# Substitutions in a minibinder against a flavodoxin-like protein

A histidine on a surface loop is the landmark of this site, offering both a ring to pack against and nitrogens for hydrogen bonding. It belongs to a flavodoxin-like fold domain-containing protein from Weeksellaceae, the target of a 94-residue minibinder. All structures and outcomes here were computed, so they are plausible predictions that no experiment has checked.

Target sequence: MNKQIIINGSHHRTGKTTELIKEIYPEITSLKLIDFTIEIYNYDEVYSDKDQFLEIINQILAYDEIIFATPVYWYSMSSLMKIFFDRLTDLIGSQEPIGRKLMGKKVRVITSSIGNHLGENFFLPFEETVTYMHLEYLGGKHYLNKK

Starting binder: DAPREALRELVDDARRYAGLDLPDDPEAAYRALRRRYPRVEIRVFPLRRPDPDHPGAPFEVVVRFRDDAGEQFAALVPVPAEDVPAVLEFLRAQ

Computed backbone of the complex, before any changes:
């Protein structure tokens, strides 16, 4: 059985990305990154007791497929999603044992924007990062927001 | 031979993450891993970082070990492009 989890990088808890998720994946567990404290990556890989990155990763471990959902901000993923992606560095460093548990999981990406101005390389950072982490990239899809 | 050497290196990597004592003999150790983690998936990925012990290897073979309770980990070994088919065949046949 392929269990799916959505990681929502929207800066709005009830915005257009959340509406899209409810439309496409109404029955799928969704975590909103805005609901967590995720400290920016630092080279020491030392974070305060408020940091919740590993809490999110540990929830992801129970699933076979991760769906990243983000609005398009300036031709790219949201800043919350980018902070989360930067923190994946911990999983090949100080937290490598947890990273070894993620390997082989599947990844999809969905994104939405008002205009049809998705940059030609929007999905490339997802594909390159996911492949580097030895996850299976299944592709990305762009949706136009309804006015 | 390349498949047996790859198996030995894979098992050496797995010892760090498996959470159980494994036999010294690499083939016995791999069988023990497969008994403990009956759901095995084998994939090939581009090598993430240069490895001085495998100069020029462009790939690593990744073996994902999973049990029925959801416990899992992966072990990996760099492999030269020419050896990949034989290594995959050997690991899958074990």
């Amino acid at each position: 059985m392929n269990k799916q989890i959505i990681i929502n990088g929207s800066h709005h808890r009830t915005g257009k990305t959340t509406e899209l998720i409810k439309e496409i994946y109404p029955e799928i567990t969704s975590l909103k990154l805005i609901d967590f404290t995720i400290e920016i990556y630092n080279y020491d890989e030392v974070y305060s007791d408020k940091d919740q990155f590993l809490e999110i990763i540990n929830q992801i471990l129970a699933y076979d497929e991760i769906i990243f959902a983000t609005p398009v901000y300036w031709y790219s993923m949201s800043s919350l999603m980018k902070i989360f992606f930067d923190r994946l560095t911990d999983l090949i460093g100080s937290q490598e044992p947890i990273g070894r548990k993620l390997m082989g999981k599947k990844v999809r990406v969905i994104t939405s924007s008002i205009g049809n101005h998705l940059g030609e390389n929007f999905f490339l950072p997802f594909e390159e990062t996911v492949t580097y982490m030895h996850l299976e990239y299944l592709g990305g899809k762009h949706y136009l927001n309804k006015k | 031979d390349a498949p047996r050497e790859a198996l030995r290196e894979l098992v050496d990597d797995a010892r760090r993450y498996a959470g159980l004592d494994l036999p010294d003999d690499p083939e016995a150790a791999y069988r023990a891993l497969r008994r403990r983690y009956p759901r095995v998936e084998i994939r090939v990925f581009p090598l993430r970082r240069p490895d001085p012990d495998h100069p020029g290897a462009p790939f690593e073979v990744v073996v994902r070990f999973r049990d029925d309770a959801g416990e899992q980990f992966a072990a990996l070994v760099p492999v030269p492009a020419e050896d990949v088919p034989a290594v995959l065949e050997f690991l899958r046949a074990q």

In the starting model, the binder's three strands lay against the target around Met103 and His134, while its first helix met target Arg100. Each variant was made from the current lead, initially this starting design, and compared with it.

## A74S

Binder Ala74, on the third strand, was changed to serine. It had rested against target Met103, with its backbone hydrogen-bonded to target Arg100. Computed binding went down.

The variant could not be placed reliably, so its contacts were unknown. A hydroxyl may have been awkward in a tight spot beside a nonpolar methionine.

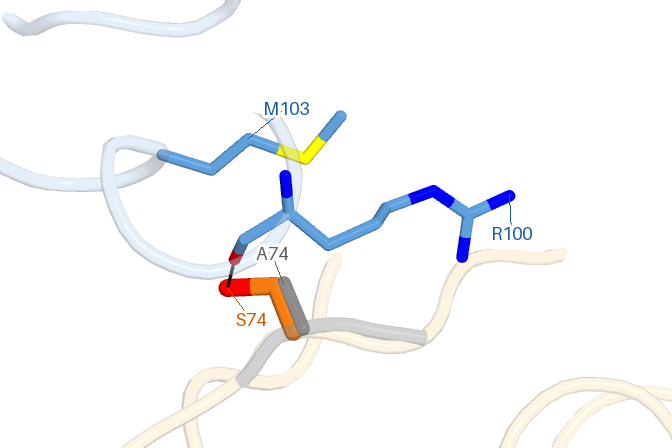
A74S beside target Arg100 and Met103, with the old side chain in gray, the new one in orange and target residues in blue. Here and below, any dashes link polar atoms that lie close in one sampled model; only those that persist from model to model count as bonds in the text.

## E60S

Serine replaced binder Glu60, a second-strand residue that lay against target His134 and hydrogen-bonded to it. The substitution was expected to reduce affinity.

No dependable complex emerged. In this background, the shorter side chain probably left the histidine with too little packing.

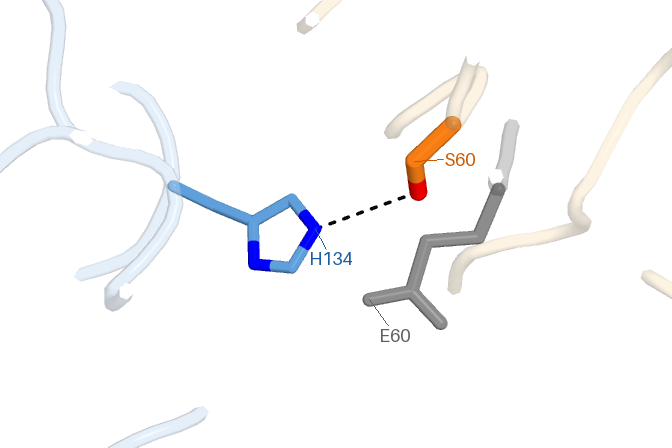
E60S shown with target His134.

## R48W and E60S

E60S was next paired with R48W. Binder Arg48, in a loop, had touched target Tyr132 and His134, made a backbone hydrogen bond to that tyrosine, and sat near the like charge of target Arg100. Computed binding fell sharply.

The binding mode was uncertain. Any relief from charge repulsion was apparently outweighed, perhaps because both substitutions disturbed neighbors of the histidine.

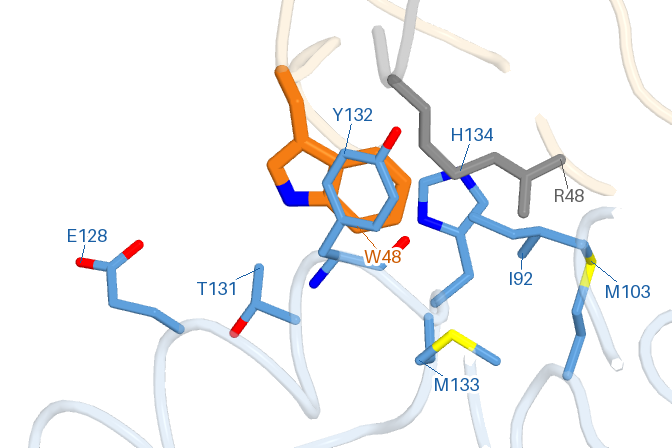
R48W overlaid on the earlier pose, near target Thr131, Tyr132 and His134.

## P46H and E60G

Binder Pro46, which only grazed target Thr131 and His134 from the first strand, became histidine, while Glu60, the partner of target His134, became glycine. Together they were expected to reduce affinity greatly.

The model gave no trustworthy arrangement. Removing a proline and adding a glycine could have loosened the sheet, and glycine offers no side-chain hydrogen bond, but the effects were not separated.

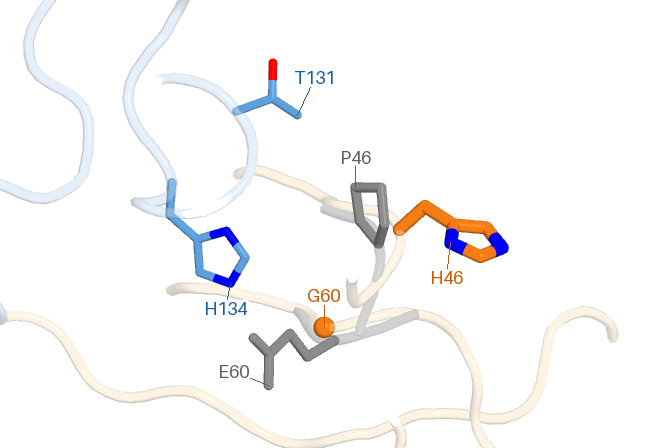
E60G and P46H overlaid on the earlier pose, with target Thr131 and His134.

## Q72R

Arginine took the place of binder Gln72, which leaned on target Lys101 from the third strand and hydrogen-bonded to its backbone. A large drop in computed binding followed.

New contacts could not be assigned. A longer, positive side chain was plausibly a poor match for target Lys101 and nearby Lys105.

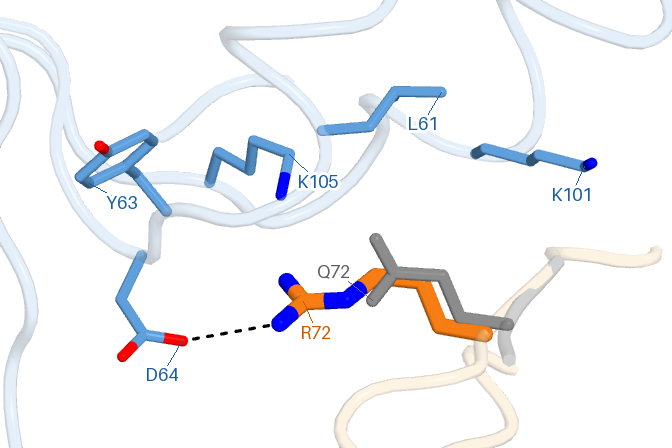
Q72R among target Leu61, Asp64, Lys101 and Lys105.

## E60S and A74G

This variant shortened both binder Glu60, at target His134, and binder Ala74, at target Arg100 and Met103. Computed binding was essentially unchanged, and the starting design remained the current lead.

Ser60 still hydrogen-bonded to the histidine, and Gly74 kept the backbone bonds to Arg100 while losing the methionine contact. Binder Arg48 left His134 for target Thr131 and a salt bridge with target Glu128, and binder Arg49 reached target Tyr132. Since E60S alone had hurt, glycine seemed to compensate, possibly by letting the binder settle differently.

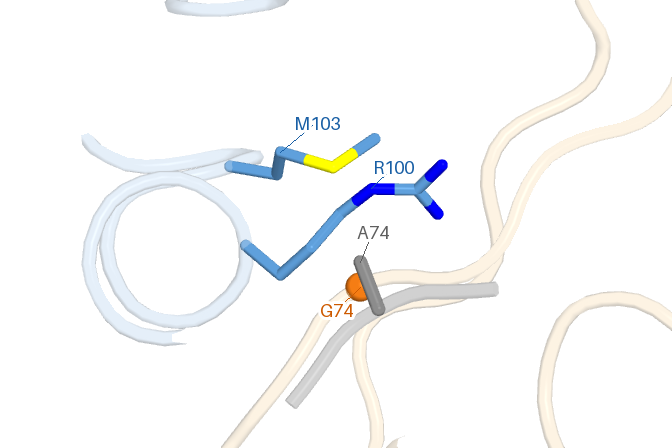
A74G next to target Arg100 and Met103.

## Y17E

Binder Tyr17, on the first helix, lay against target Pro97 and Arg100 and was exchanged for glutamate. Computed binding went down steeply.

No convincing pose was found. Glutamate might attract an arginine, but it lacks the broad aromatic face that probably suited this patch.

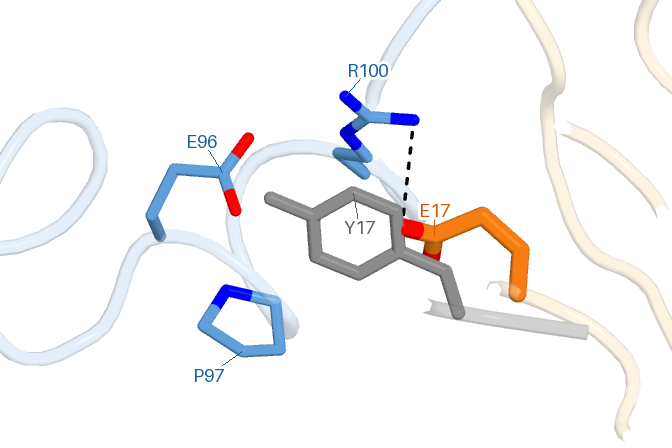
Y17E with target Glu96, Pro97 and Arg100.

## Y17K and A75Y

The same tyrosine became lysine, and binder Ala75, a third-strand residue in marginal contact with target Arg100, became tyrosine. The pair was expected to reduce affinity substantially.

Again the interface was unresolved. Losses with either charge at position 17 suggested that the ring mattered, although A75Y may have contributed here.

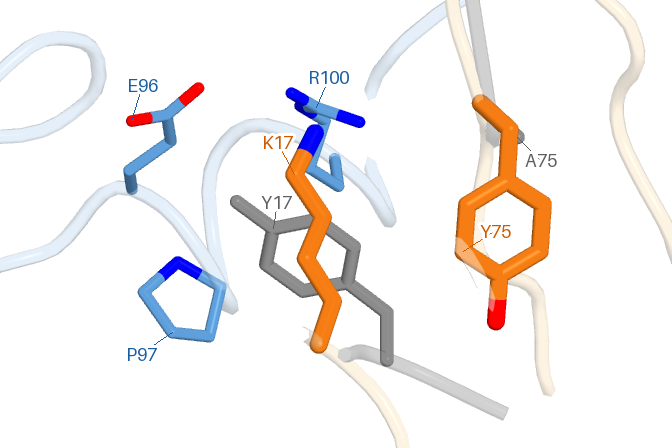
Y17K and A75Y overlaid on the earlier pose, with target Glu96, Pro97 and Arg100.

## R66Q

Glutamine replaced binder Arg66, which formed a salt bridge from the second strand to target Asp64. Computed binding went up, and this variant became the current lead.

Gln66 hardly reached Asp64, but binder Arg39 took over the salt bridge. Binder Tyr17 gained a hydrogen bond to target Glu96, and binder Arg48 no longer sat near target Arg100, though binder Arg43 approached the like charge of target Lys106. The benefit probably came from this wider rearrangement, a reminder that a lost salt bridge can be replaced by a neighbor.

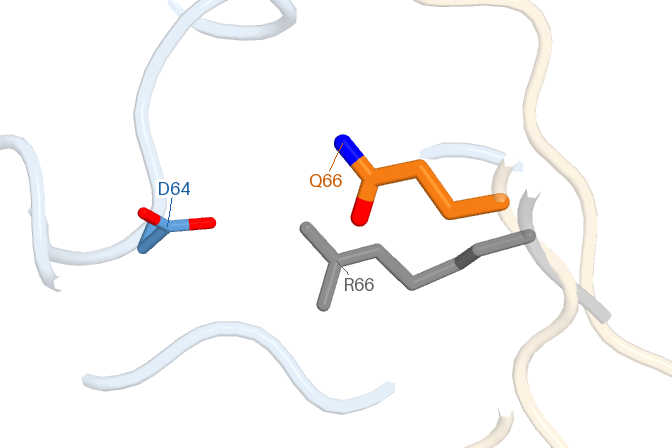
R66Q beside target Asp64.

## F45L and P78Y

Binder Phe45, lying across target His134, Leu135 and Glu136 from the first strand, became leucine. Binder Pro78, on the third strand and without lasting target contact, became tyrosine. The combination was expected to enhance affinity, and both substitutions joined R66Q in the current lead.

Leu45 covered the same residues, while Tyr78 just brushed His134. Binder Arg48 gave up its hydrogen bond to the target Tyr132 backbone and gained a salt bridge with target Glu127. The smaller leucine may have fitted the loop better, but this variant alone could not divide the credit.

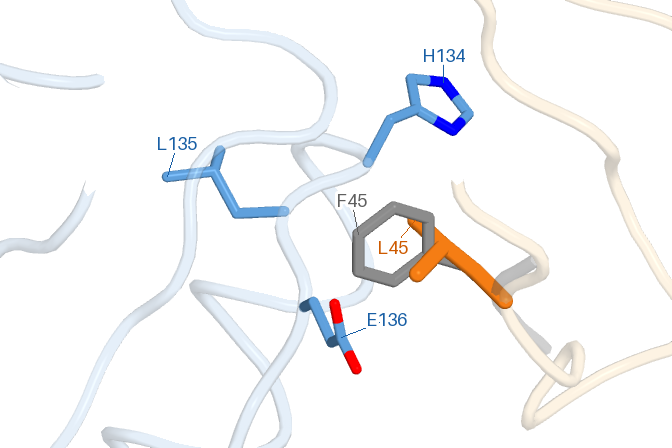
F45L against target His134, Leu135 and Glu136, with the old binder overlaid on the new pose.

## D1M

At the binder's N-terminus, Asp1 had no persistent contact with the target and was changed to methionine. Computed binding stayed about level, and the substitution was not kept.

The methionine found no steady partner either, as would be expected away from the interface.

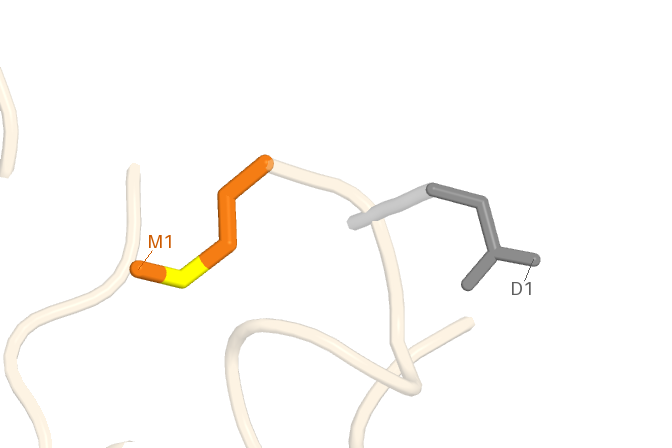
D1M with the old binder overlaid on the new pose and no target residue near enough to draw.

## L76V

Binder Leu76, on the third strand, touched both target Met103 and His134 and was shortened to valine. This sent computed binding far down.

The complex could not be modelled with confidence. Valine is also hydrophobic and suits strands, but it probably lacked the reach to span these residues.

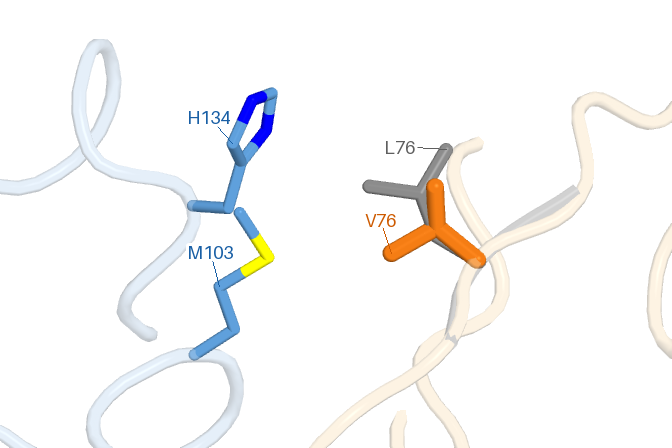
L76V overlaid on the earlier pose, with target Met103 and His134.

## R39P

Proline was substituted for binder Arg39, the first-strand residue now paired with target Asp64. The change was expected to reduce affinity severely.

No reliable pose remained. Proline cannot form that salt bridge and lacks the backbone NH used in strand pairing, so either loss could have been responsible.

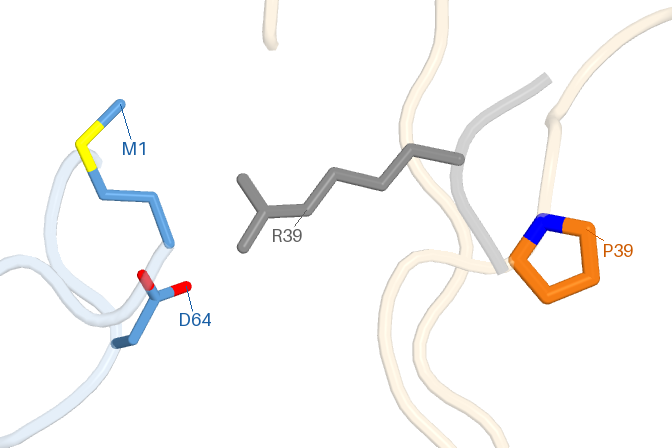
R39P overlaid on the earlier pose, near target Met1 and Asp64.

## L45F

Binder Leu45, against target His134, Leu135 and Glu136, was returned to phenylalanine with Tyr78 left in place. Computed binding dropped a long way.

Although its contacts were uncertain, this variant isolated position 45: leucine was strongly preferred when Tyr78 was present. Two aromatic rings may have crowded the region around the histidine.

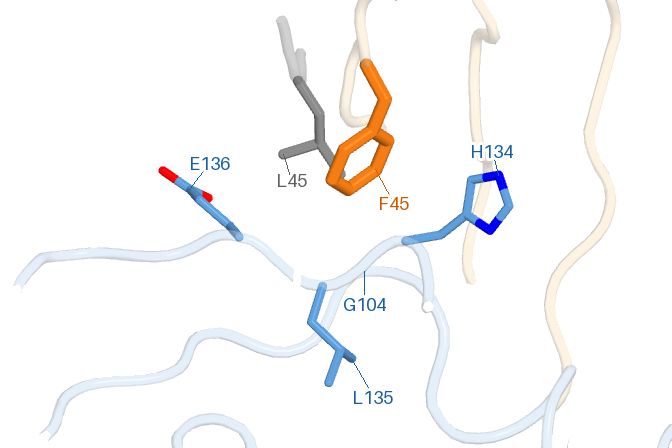
L45F with target Gly104, His134, Leu135 and Glu136.

## F73D

Binder Phe73, on the third strand, only skimmed target Arg100 and Lys101 and was replaced by aspartate. Computed binding declined.

Asp73 made no stable target contact, and neighboring Ala74 lost its backbone hydrogen bonds with target Arg100. Aspartate is a poor strand former, so phenylalanine had probably helped by holding this strand in shape.

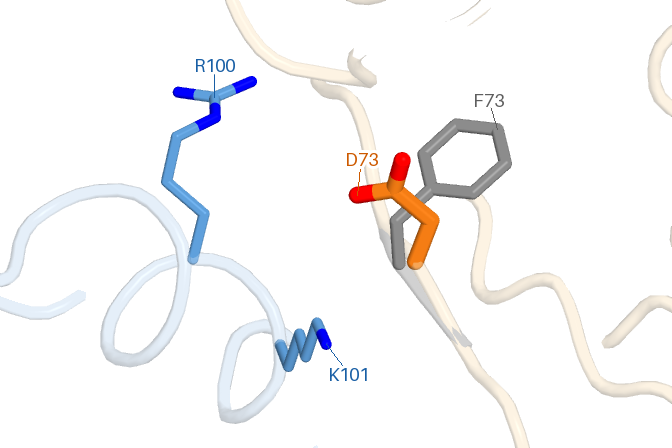
F73D near target Arg100 and Lys101.

## E60S alongside F45L, R66Q and P78Y

Binder Glu60, still touching and hydrogen-bonding to target His134, was again changed to serine. This time it was expected to enhance affinity greatly, and the variant became the current lead.

Ser60 kept the hydrogen bond, and binder Tyr78 now settled against the histidine. The small serine likely made room for the ring to supply the packing that glutamate had provided. The starting design had proline at position 78, which could explain why the same substitution had hurt there.

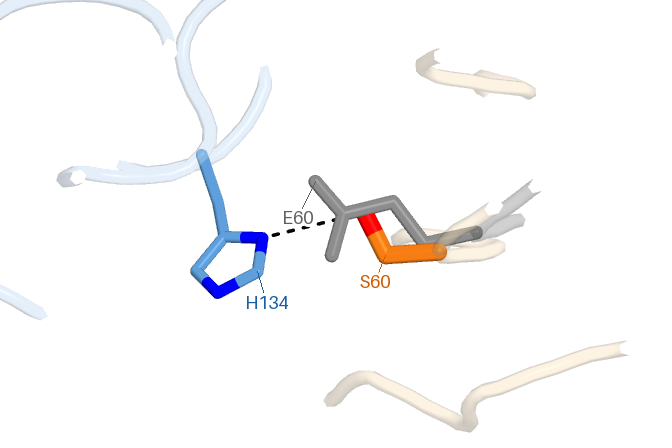
E60S next to target His134.

## What this target wants from a binder

The best design carried F45L, E60S, R66Q and P78Y. Its interface was modelled with confidence, and its computed binding was far above that of the start.

Final binder: DAPREALRELVDDARRYAGLDLPDDPEAAYRALRRRYPRVEIRVLPLRRPDPDHPGAPFSVVVRFQDDAGEQFAALVYVPAEDVPAVLEFLRAQ

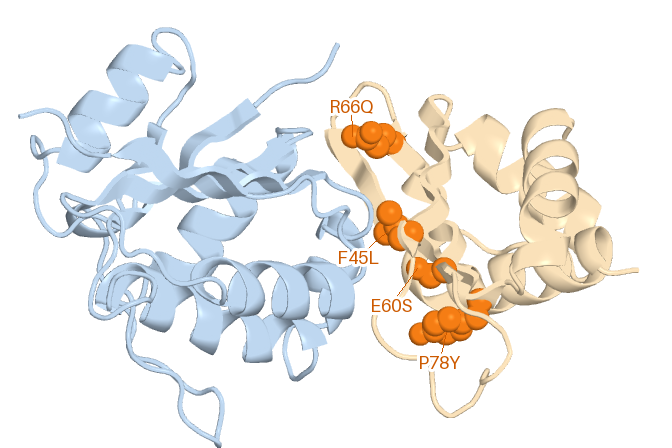
The final complex, with the target in pale blue, the binder in pale orange and side chains that differ from the start as orange spheres.

The predictions favored surrounding target His134 with leucines at binder positions 45 and 76, a tyrosine at 78 and, given that tyrosine, a small hydrogen-bonding serine at 60. Around target Arg100, they favored an aromatic Tyr17 and a small residue at 74 with its backbone available for pairing, alongside a salt bridge from binder Asp13, which was never varied. Neutral Gln72 suited the target's lysines, while binder arginines 39, 43, 48 and 49 paired with its acidic residues.

The predictions disfavored a charge at position 17, arginine at 72, valine at 76, serine at 74, proline at 39, aspartate at 73, and phenylalanine at 45 together with Tyr78. They rewarded shortening position 60 only when another side chain was ready to cover the histidine.